An antibody Fv against a beta/gamma crystallin

The target is a beta/gamma crystallin from Burkholderiaceae, possibly a single domain of the protein. The site is a patch of beta strands and neighbouring loops, where exposed aromatic rings lie among lysines and arginines. All structures and binding outcomes here come from computation, and none has been measured.

Target sequence: MIRRALAIIALALAQQAYAKPLAIPNDDSAADKAIAITTQYQLTHDNVECLQFDTFDKGTFYVVRVREIRPKACGGAPDVSPTLFFLKIRKSYGRTLMSADGDGSRYVLPKRVTKSD

Starting Fv: VH: DVQLQESGPSLVKPSQTLSLTCSVTGDSVTSQLWSWIRKFPGNRLEYMGYVDPDGATYYNPSLKSRISITRDTSKNQYYLDLNSVTTEDTATYYCANENLDYWGQGTLVTVSA VL: DIVLTQSPATLSVTPGNSVSLSCRASQSVGIFLHWYQQKSHESPRLLIKYGTTLQSGIPSRFSGSGSGTDFTLSINSVETEDFGMYFCQQDVSVPFTFGGGTKLEIK

Predicted starting complex, target first:
Amino acid sequence: MIRRALAIIALALAQQAYAKPLAIPNDDSAADKAIAITTQYQLTHDNVECLQFDTFDKGTFYVVRVREIRPKACGGAPDVSPTLFFLKIRKSYGRTLMSADGDGSRYVLPKRVTKSD
Amino acid sequence: DVQLQESGPSLVKPSQTLSLTCSVTGDSVTSQLWSWIRKFPGNRLEYMGYVDPDGATYYNPSLKSRISITRDTSKNQYYLDLNSVTTEDTATYYCANENLDYWGQGTLVTVSA
Amino acid sequence: DIVLTQSPATLSVTPGNSVSLSCRASQSVGIFLHWYQQKSHESPRLLIKYGTTLQSGIPSRFSGSGSGTDFTLSINSVETEDFGMYFCQQDVSVPFTFGGGTKLEIK
């Protein structure tokens, strides 16, 4: 009886703790997470200074569009800012998926981009 | 392929709660976002909200606190409850998947005294 | 809220001719603009995703163009089965919204 009562109280307290501040509460946090994931997994050969991160609030998650920017130091064609990929970032946990295709219709776990890409 | 089927009453009285069921086959109700959309007379579409894989919800602010979306994973169903309805809630109600590429057939709900 | 304005409200066309349907967003939606067809007593059918990507099973006479705020759905050589309602939809950010629709009808 005492063990079951303590377990019930512990479950109630755990449920209150999990009713929960968001790990990714705003656009700036979503951009920061996107930068971290992009660098951690080396999702591109571009330096972060040559990237732009556009955040979109989708309700329970963000989508972040990662684009190249082409100032002179970054190379590439001027006036072109191609989309490299999208990231889908869960607000509650920060779980992040990467677009598997160019249109963002399908998402997979991020995979490190190799040097020879 | 994913299939969705709406079910529920076709007539609801003002001030009551409109309650609909979406039965999902060919995919799990926990695999993606599952949406409710409605189409008013005059061809205006409104995105109402969704339930996500973790059971969290999004509701269109236009519906304020009148809307609730829930699910039952054991039945592979999700539900729409719309409280305190008026004649302006008369519409065809659709359930749909995350990408809005699979839709149910739609069910007309008339709110009338 | 992002308002999607479709024009014209009604478009009358003789089968075999080509048409273009317009969707203008009140603020940039990037590429997150999608096109649907809805015939009488049917559910909406996704035609074009992300402004330009033709969905599987949709005839190649349909195409989409545009980004940001101005989007166009084009139907080359309209067939009798194409008559019905056409809607644009944005999911760039919540609340997700639809355009008011364009009715495509026989001339």

Heavy and light chain residues carry the prefixes H: and L:, and target residues have none. Numbering runs sequentially along each chain, not by an antibody scheme. Each mutant is compared with the baseline, the best design up to that point.

H:Tyr50Asp, in CDR-H2, sends computed binding sharply down. The tyrosine hydrogen bonds to Thr60 and to the backbone of Lys58 and Thr60. With aspartate the model finds no reliable placement, so there are no new contacts to inspect. Probably the short, charged side chain cannot reach the same partners or fill the ring's space. The tyrosine stays.

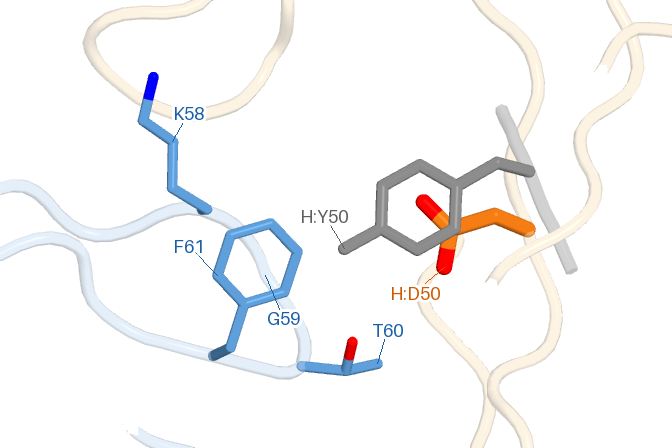
H:Tyr50Asp near Lys58, Gly59, Thr60 and Phe61, with the old side chain gray, the new one orange and target residues blue. Dashes in these pictures mark polar contacts in a single prediction; the text goes by what most predictions agree on, which may be fewer bonds.

With L:Ile31Ser, in CDR-L1, predicted affinity increases. The isoleucine only grazes Phe86, the serine makes no lasting contact, and L:Tyr50 loses a hydrogen bond to the Gly104 backbone. These contacts do not explain the gain, though a small polar residue may suit a position that buries so little. This mutant becomes the baseline.

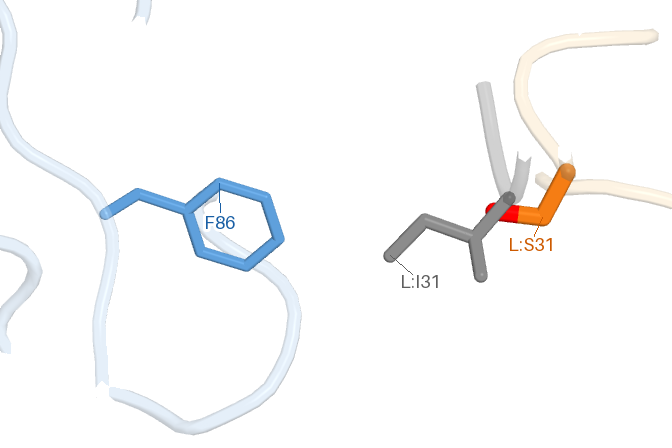
L:Ile31Ser beside Phe86.

L:Asp91Trp + L:Val92Ile, in CDR-L3, leaves computed binding essentially unchanged. Tryptophan keeps the aspartate's main-chain hydrogen bond to Lys58, a bond that needs no particular side chain. Isoleucine rests on Phe56 as valine does and adds its own main-chain bond to Lys58. The extra bulk brings no net benefit, although opposing effects could be cancelling. Neither mutation is kept.

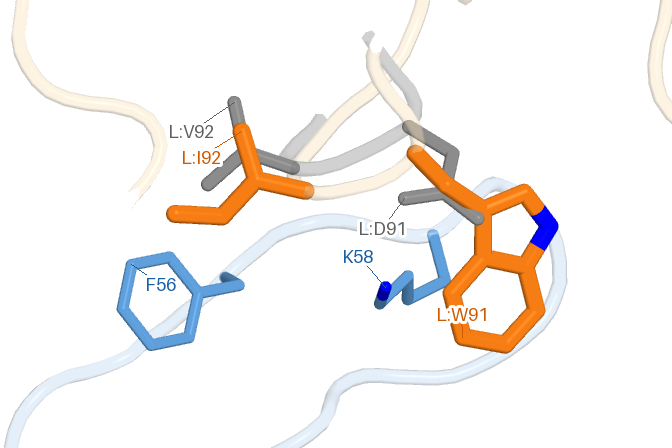
L:Asp91Trp + L:Val92Ile with Phe56 and Lys58.

The predicted effect of L:Phe96Tyr, also in CDR-L3, is negative. Both rings lie against Lys58, so the contacts offer no clear cause. The added hydroxyl finds no hydrogen-bond partner on the target, and it may be costly to bury beside the lysine's aliphatic stem. Phenylalanine is retained.

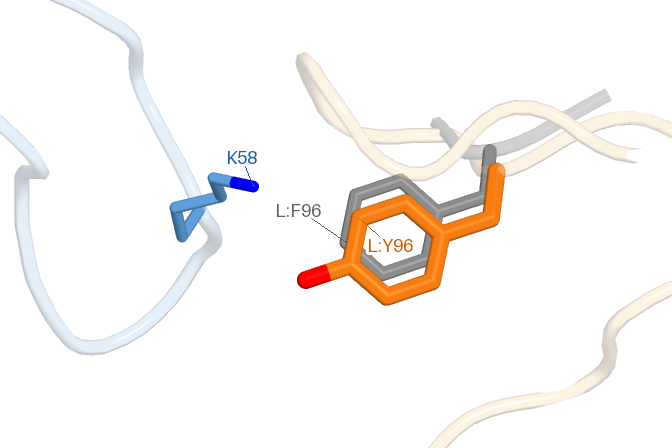
L:Phe96Tyr next to Lys58.

For L:Gly30Ser, in CDR-L1, computed binding goes up. Glycine has no persistent contact, whereas serine hydrogen bonds to Arg65, and L:Tyr50 picks up a bond to the Asp103 backbone. A hydroxyl is a reasonable partner for a guanidinium group, and replacing glycine may also steady the loop. The serine is carried forward.

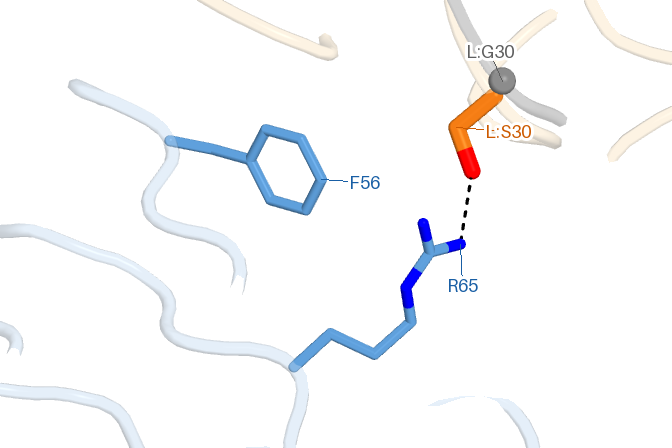
L:Gly30Ser with Phe56 and Arg65.

Predicted affinity increases with L:Val92Ala. Alanine still sits against Phe56, so a methyl group is enough for that contact. Elsewhere, H:Asp52 gains packing against Thr60 and L:Tyr50 gives up its bond to the Asp103 backbone. My reading is that the smaller side chain lets CDR-L3 settle more comfortably on the target's ring. Alanine joins the baseline.

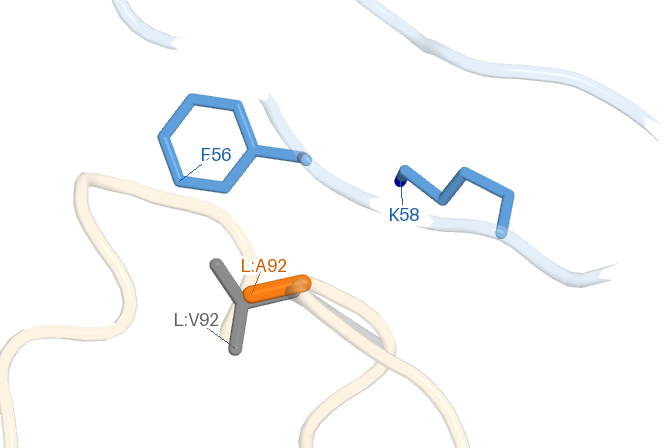
L:Val92Ala near Phe56 and Lys58.

L:Tyr50Gln, in CDR-L2, has a neutral predicted effect. In this comparison the tyrosine bonds to the Gly104 backbone and leans on Ser105, while glutamine bonds to the Asp103 backbone and packs against that residue. H:Asn99 takes over Ser105, with packing and a hydrogen bond to its backbone, and L:Phe32 reaches Lys58. This target loop seems to accept alternative polar contacts about equally. The baseline keeps its tyrosine.

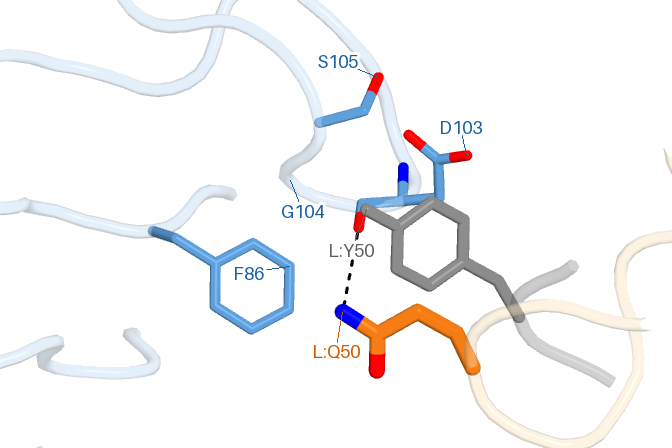
L:Tyr50Gln with Phe86, Asp103, Gly104 and Ser105.

L:Val94Ser, in CDR-L3, has a strongly negative predicted effect. Valine makes a backbone-to-backbone hydrogen bond with Asp57 and nestles against Asp57, Lys58 and Gly59. Serine keeps the bond but loses all that packing, and a new hydrogen bond from H:Asp54 to Tyr93 does not compensate. The branched nonpolar side chain appears to be what fits this stretch of the target, and it stays.

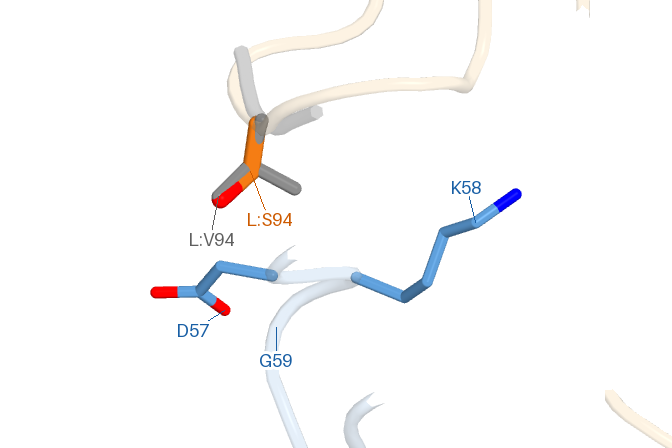
L:Val94Ser alongside Asp57, Lys58 and Gly59.

Combining L:Val94Ser + L:Phe96Tyr also drives computed binding far down. Serine again holds only the backbone bond to Asp57, tyrosine lies on Lys58 as phenylalanine does, and H:Asp52 loses its packing on Thr60. Each mutation is unfavourable alone, and the serine by itself could account for a drop this large. The pair is discarded.

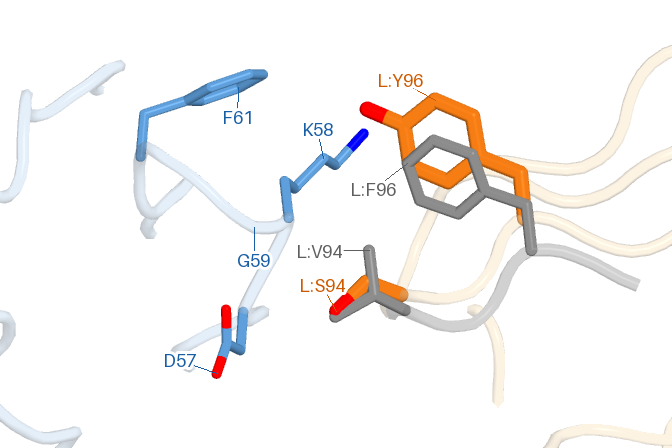
L:Val94Ser + L:Phe96Tyr with Asp57, Lys58, Gly59 and Phe61.

With L:Leu33Arg + L:Ser93Lys, the predicted effect is positive. Position L:33, in CDR-L1, has no sustained target contact as either residue. In CDR-L3, L:Ser93 only brushes Phe56 and Asp57, while the lysine packs against Phe56, as its long methylene chain is suited to do. L:Phe32 gains contact with Lys58, and H:Asp52 loses its packing on Thr60. The lysine offers the more visible explanation, but neither mutation is tested alone, so the credit cannot be assigned. Both enter the baseline.

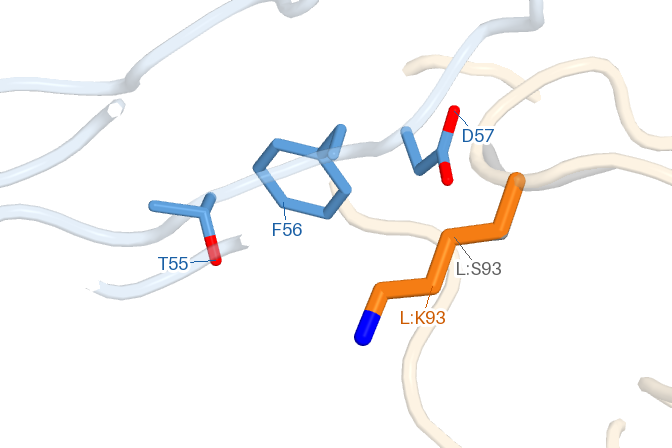
L:Ser93Lys near Thr55, Phe56 and Asp57.

Predicted affinity decreases steeply for L:Tyr50His + L:Ala92His. L:His50 keeps the tyrosine's packing on Asp103 and Ser105 and hydrogen bonds to both. L:His92 remains on Phe56 and adds a main-chain bond to Lys58, while L:Ser30 loses touch with Phe56. The added hydrogen bonds clearly do not guarantee a better prediction. Crowding around Phe56 is plausible, but either histidine could be responsible. Neither is adopted.

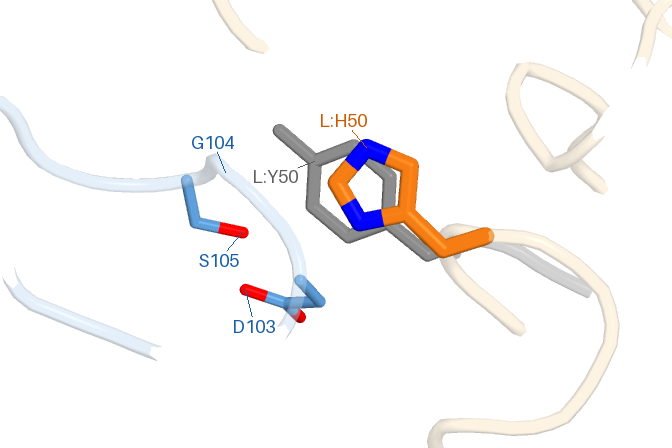
L:Tyr50His with Asp103, Gly104 and Ser105.

H:Leu33Ile, in CDR-H1, makes no appreciable difference to predicted affinity. Both isomers pack against Phe61, and H:Asp52 regains its packing on Thr60. The ring seems content with an aliphatic partner of this size, wherever it branches. Leucine remains in place.

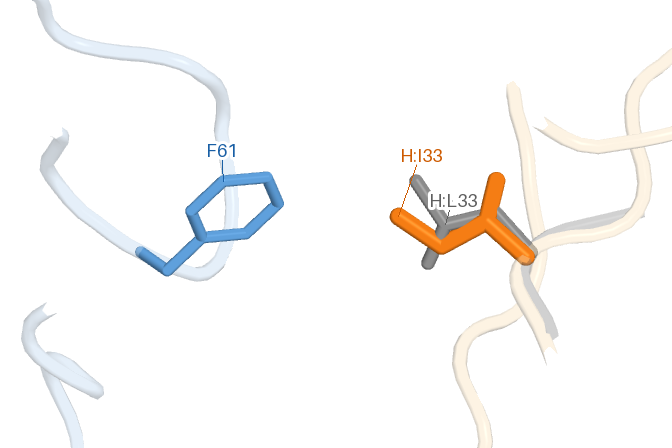
H:Leu33Ile against Phe61.

Computed binding goes down heavily with H:Tyr58Leu + L:Phe96Glu. In CDR-H2, leucine covers Gly59 as tyrosine does. Glutamate might look like a natural partner for Lys58, yet it forms no stable contact, and the ring's packing is gone. L:Val94 loses both its bond and its packing with Asp57, and L:Lys93 leaves Phe56. New contacts appear from H:Asn99 and L:Lys49 to Ser105 and from L:Phe32 to Val63, suggesting a shifted Fv. I suspect the glutamate, though this double mutant cannot establish that. The baseline stands.

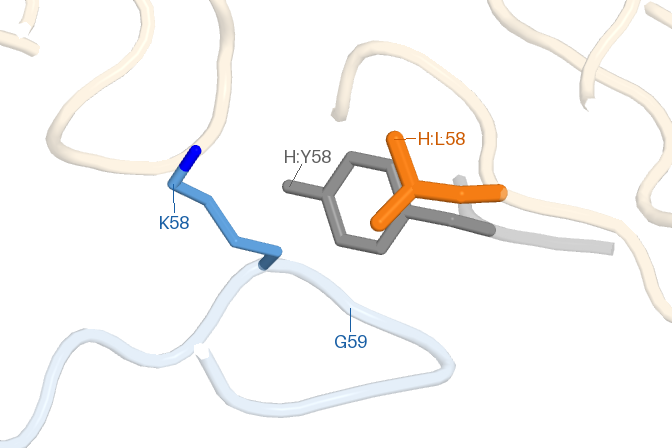
H:Tyr58Leu near Lys58 and Gly59.

Predicted affinity holds level with H:Tyr58Phe. Either ring lies over Gly59, where the absence of a side chain lets a flat group approach the backbone. The hydroxyl therefore looks dispensable, but removing it gains nothing, and tyrosine is kept.

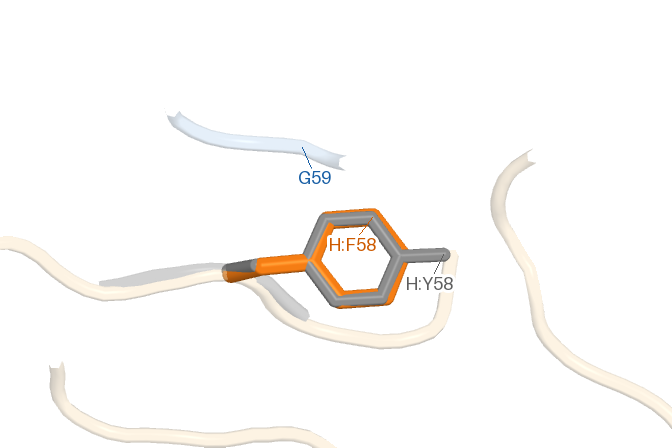
H:Tyr58Phe over Gly59.

For L:Ser28His, in CDR-L1, the predicted effect is negligible. Serine makes no regular contact, and histidine only skims Phe56 and Arg65. Added packing of H:Asp52 on Thr60 and L:Phe32 on Val63 brings no evident benefit. The position is probably too peripheral to matter much, and the mutation is left out.

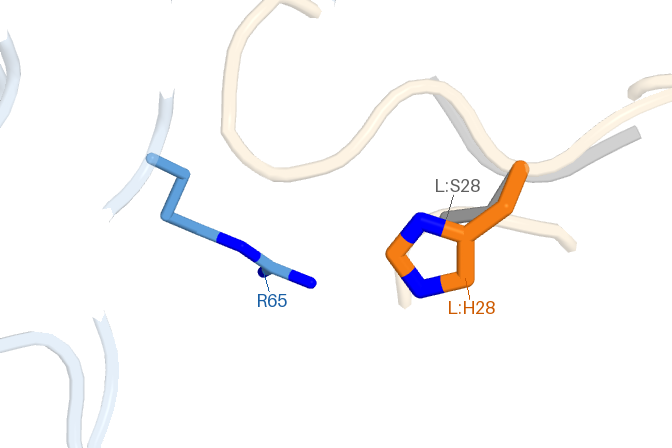
L:Ser28His near Arg65.

With L:Ala92Leu, predicted affinity decreases. Leucine contacts Phe56 and adds a main-chain bond to Lys58, but L:Ser30 and L:Lys93 both lose Phe56, and L:Phe32 loses Lys58. A larger side chain here apparently keeps its neighbours off the target, which agrees with alanine doing better than valine. Alanine stays.

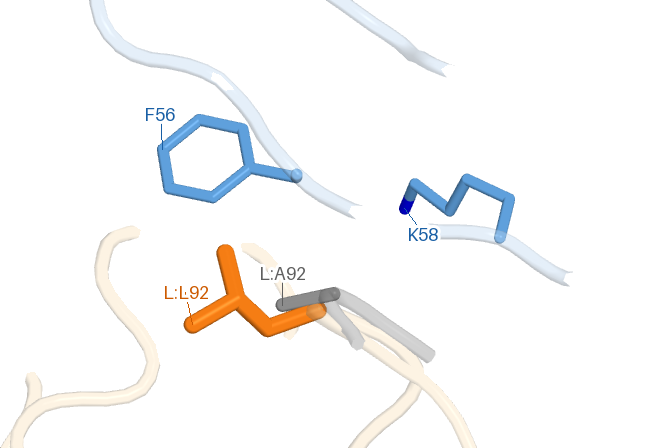
L:Ala92Leu with Phe56 and Lys58.

The best design overall carries L:Gly30Ser + L:Ile31Ser + L:Leu33Arg + L:Val92Ala + L:Ser93Lys, with the heavy chain unchanged. Its predicted affinity is far above that of the starting Fv, and its interface is modelled with confidence.

Final Fv: VH: DVQLQESGPSLVKPSQTLSLTCSVTGDSVTSQLWSWIRKFPGNRLEYMGYVDPDGATYYNPSLKSRISITRDTSKNQYYLDLNSVTTEDTATYYCANENLDYWGQGTLVTVSA VL: DIVLTQSPATLSVTPGNSVSLSCRASQSVSSFRHWYQQKSHESPRLLIKYGTTLQSGIPSRFSGSGSGTDFTLSINSVETEDFGMYFCQQDAKVPFTFGGGTKLEIK

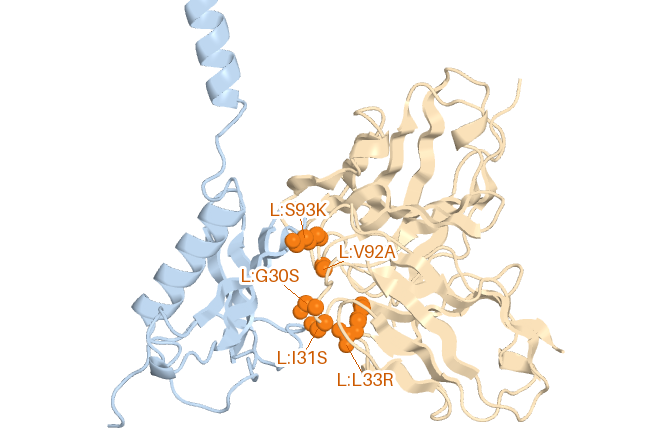
The whole final complex, with the target pale blue, the binder pale orange and side chains that differ from the start as orange spheres.

The predictions favour a binder that grips the target from Phe56 to Phe61. That means a tyrosine at H:50 to hydrogen bond with Lys58 and Thr60, a nonpolar valine at L:94 against Asp57 to Gly59, and a phenylalanine at L:96 on Lys58. Phe56 is best shared among L:Ser30, L:Phe32, L:Lys93 and a small residue at L:92. In the final model L:Ser30 packs on this ring and no longer bonds to Arg65. Serine is preferred to isoleucine at L:31, and L:Lys93 is supported only together with L:Arg33.

There is more latitude at H:33, where leucine or isoleucine serves Phe61, at H:58, where tyrosine or phenylalanine covers Gly59, and at L:50, where tyrosine or glutamine meets the Asp103 loop. H:Asp52 and H:Asp54 form salt bridges with Arg90 in both the starting and final models, although no mutant tests them. The predictions argue against aspartate at H:50, serine at L:94, added polarity at L:96 and bulk at L:92, even when that bulk comes with an extra hydrogen bond.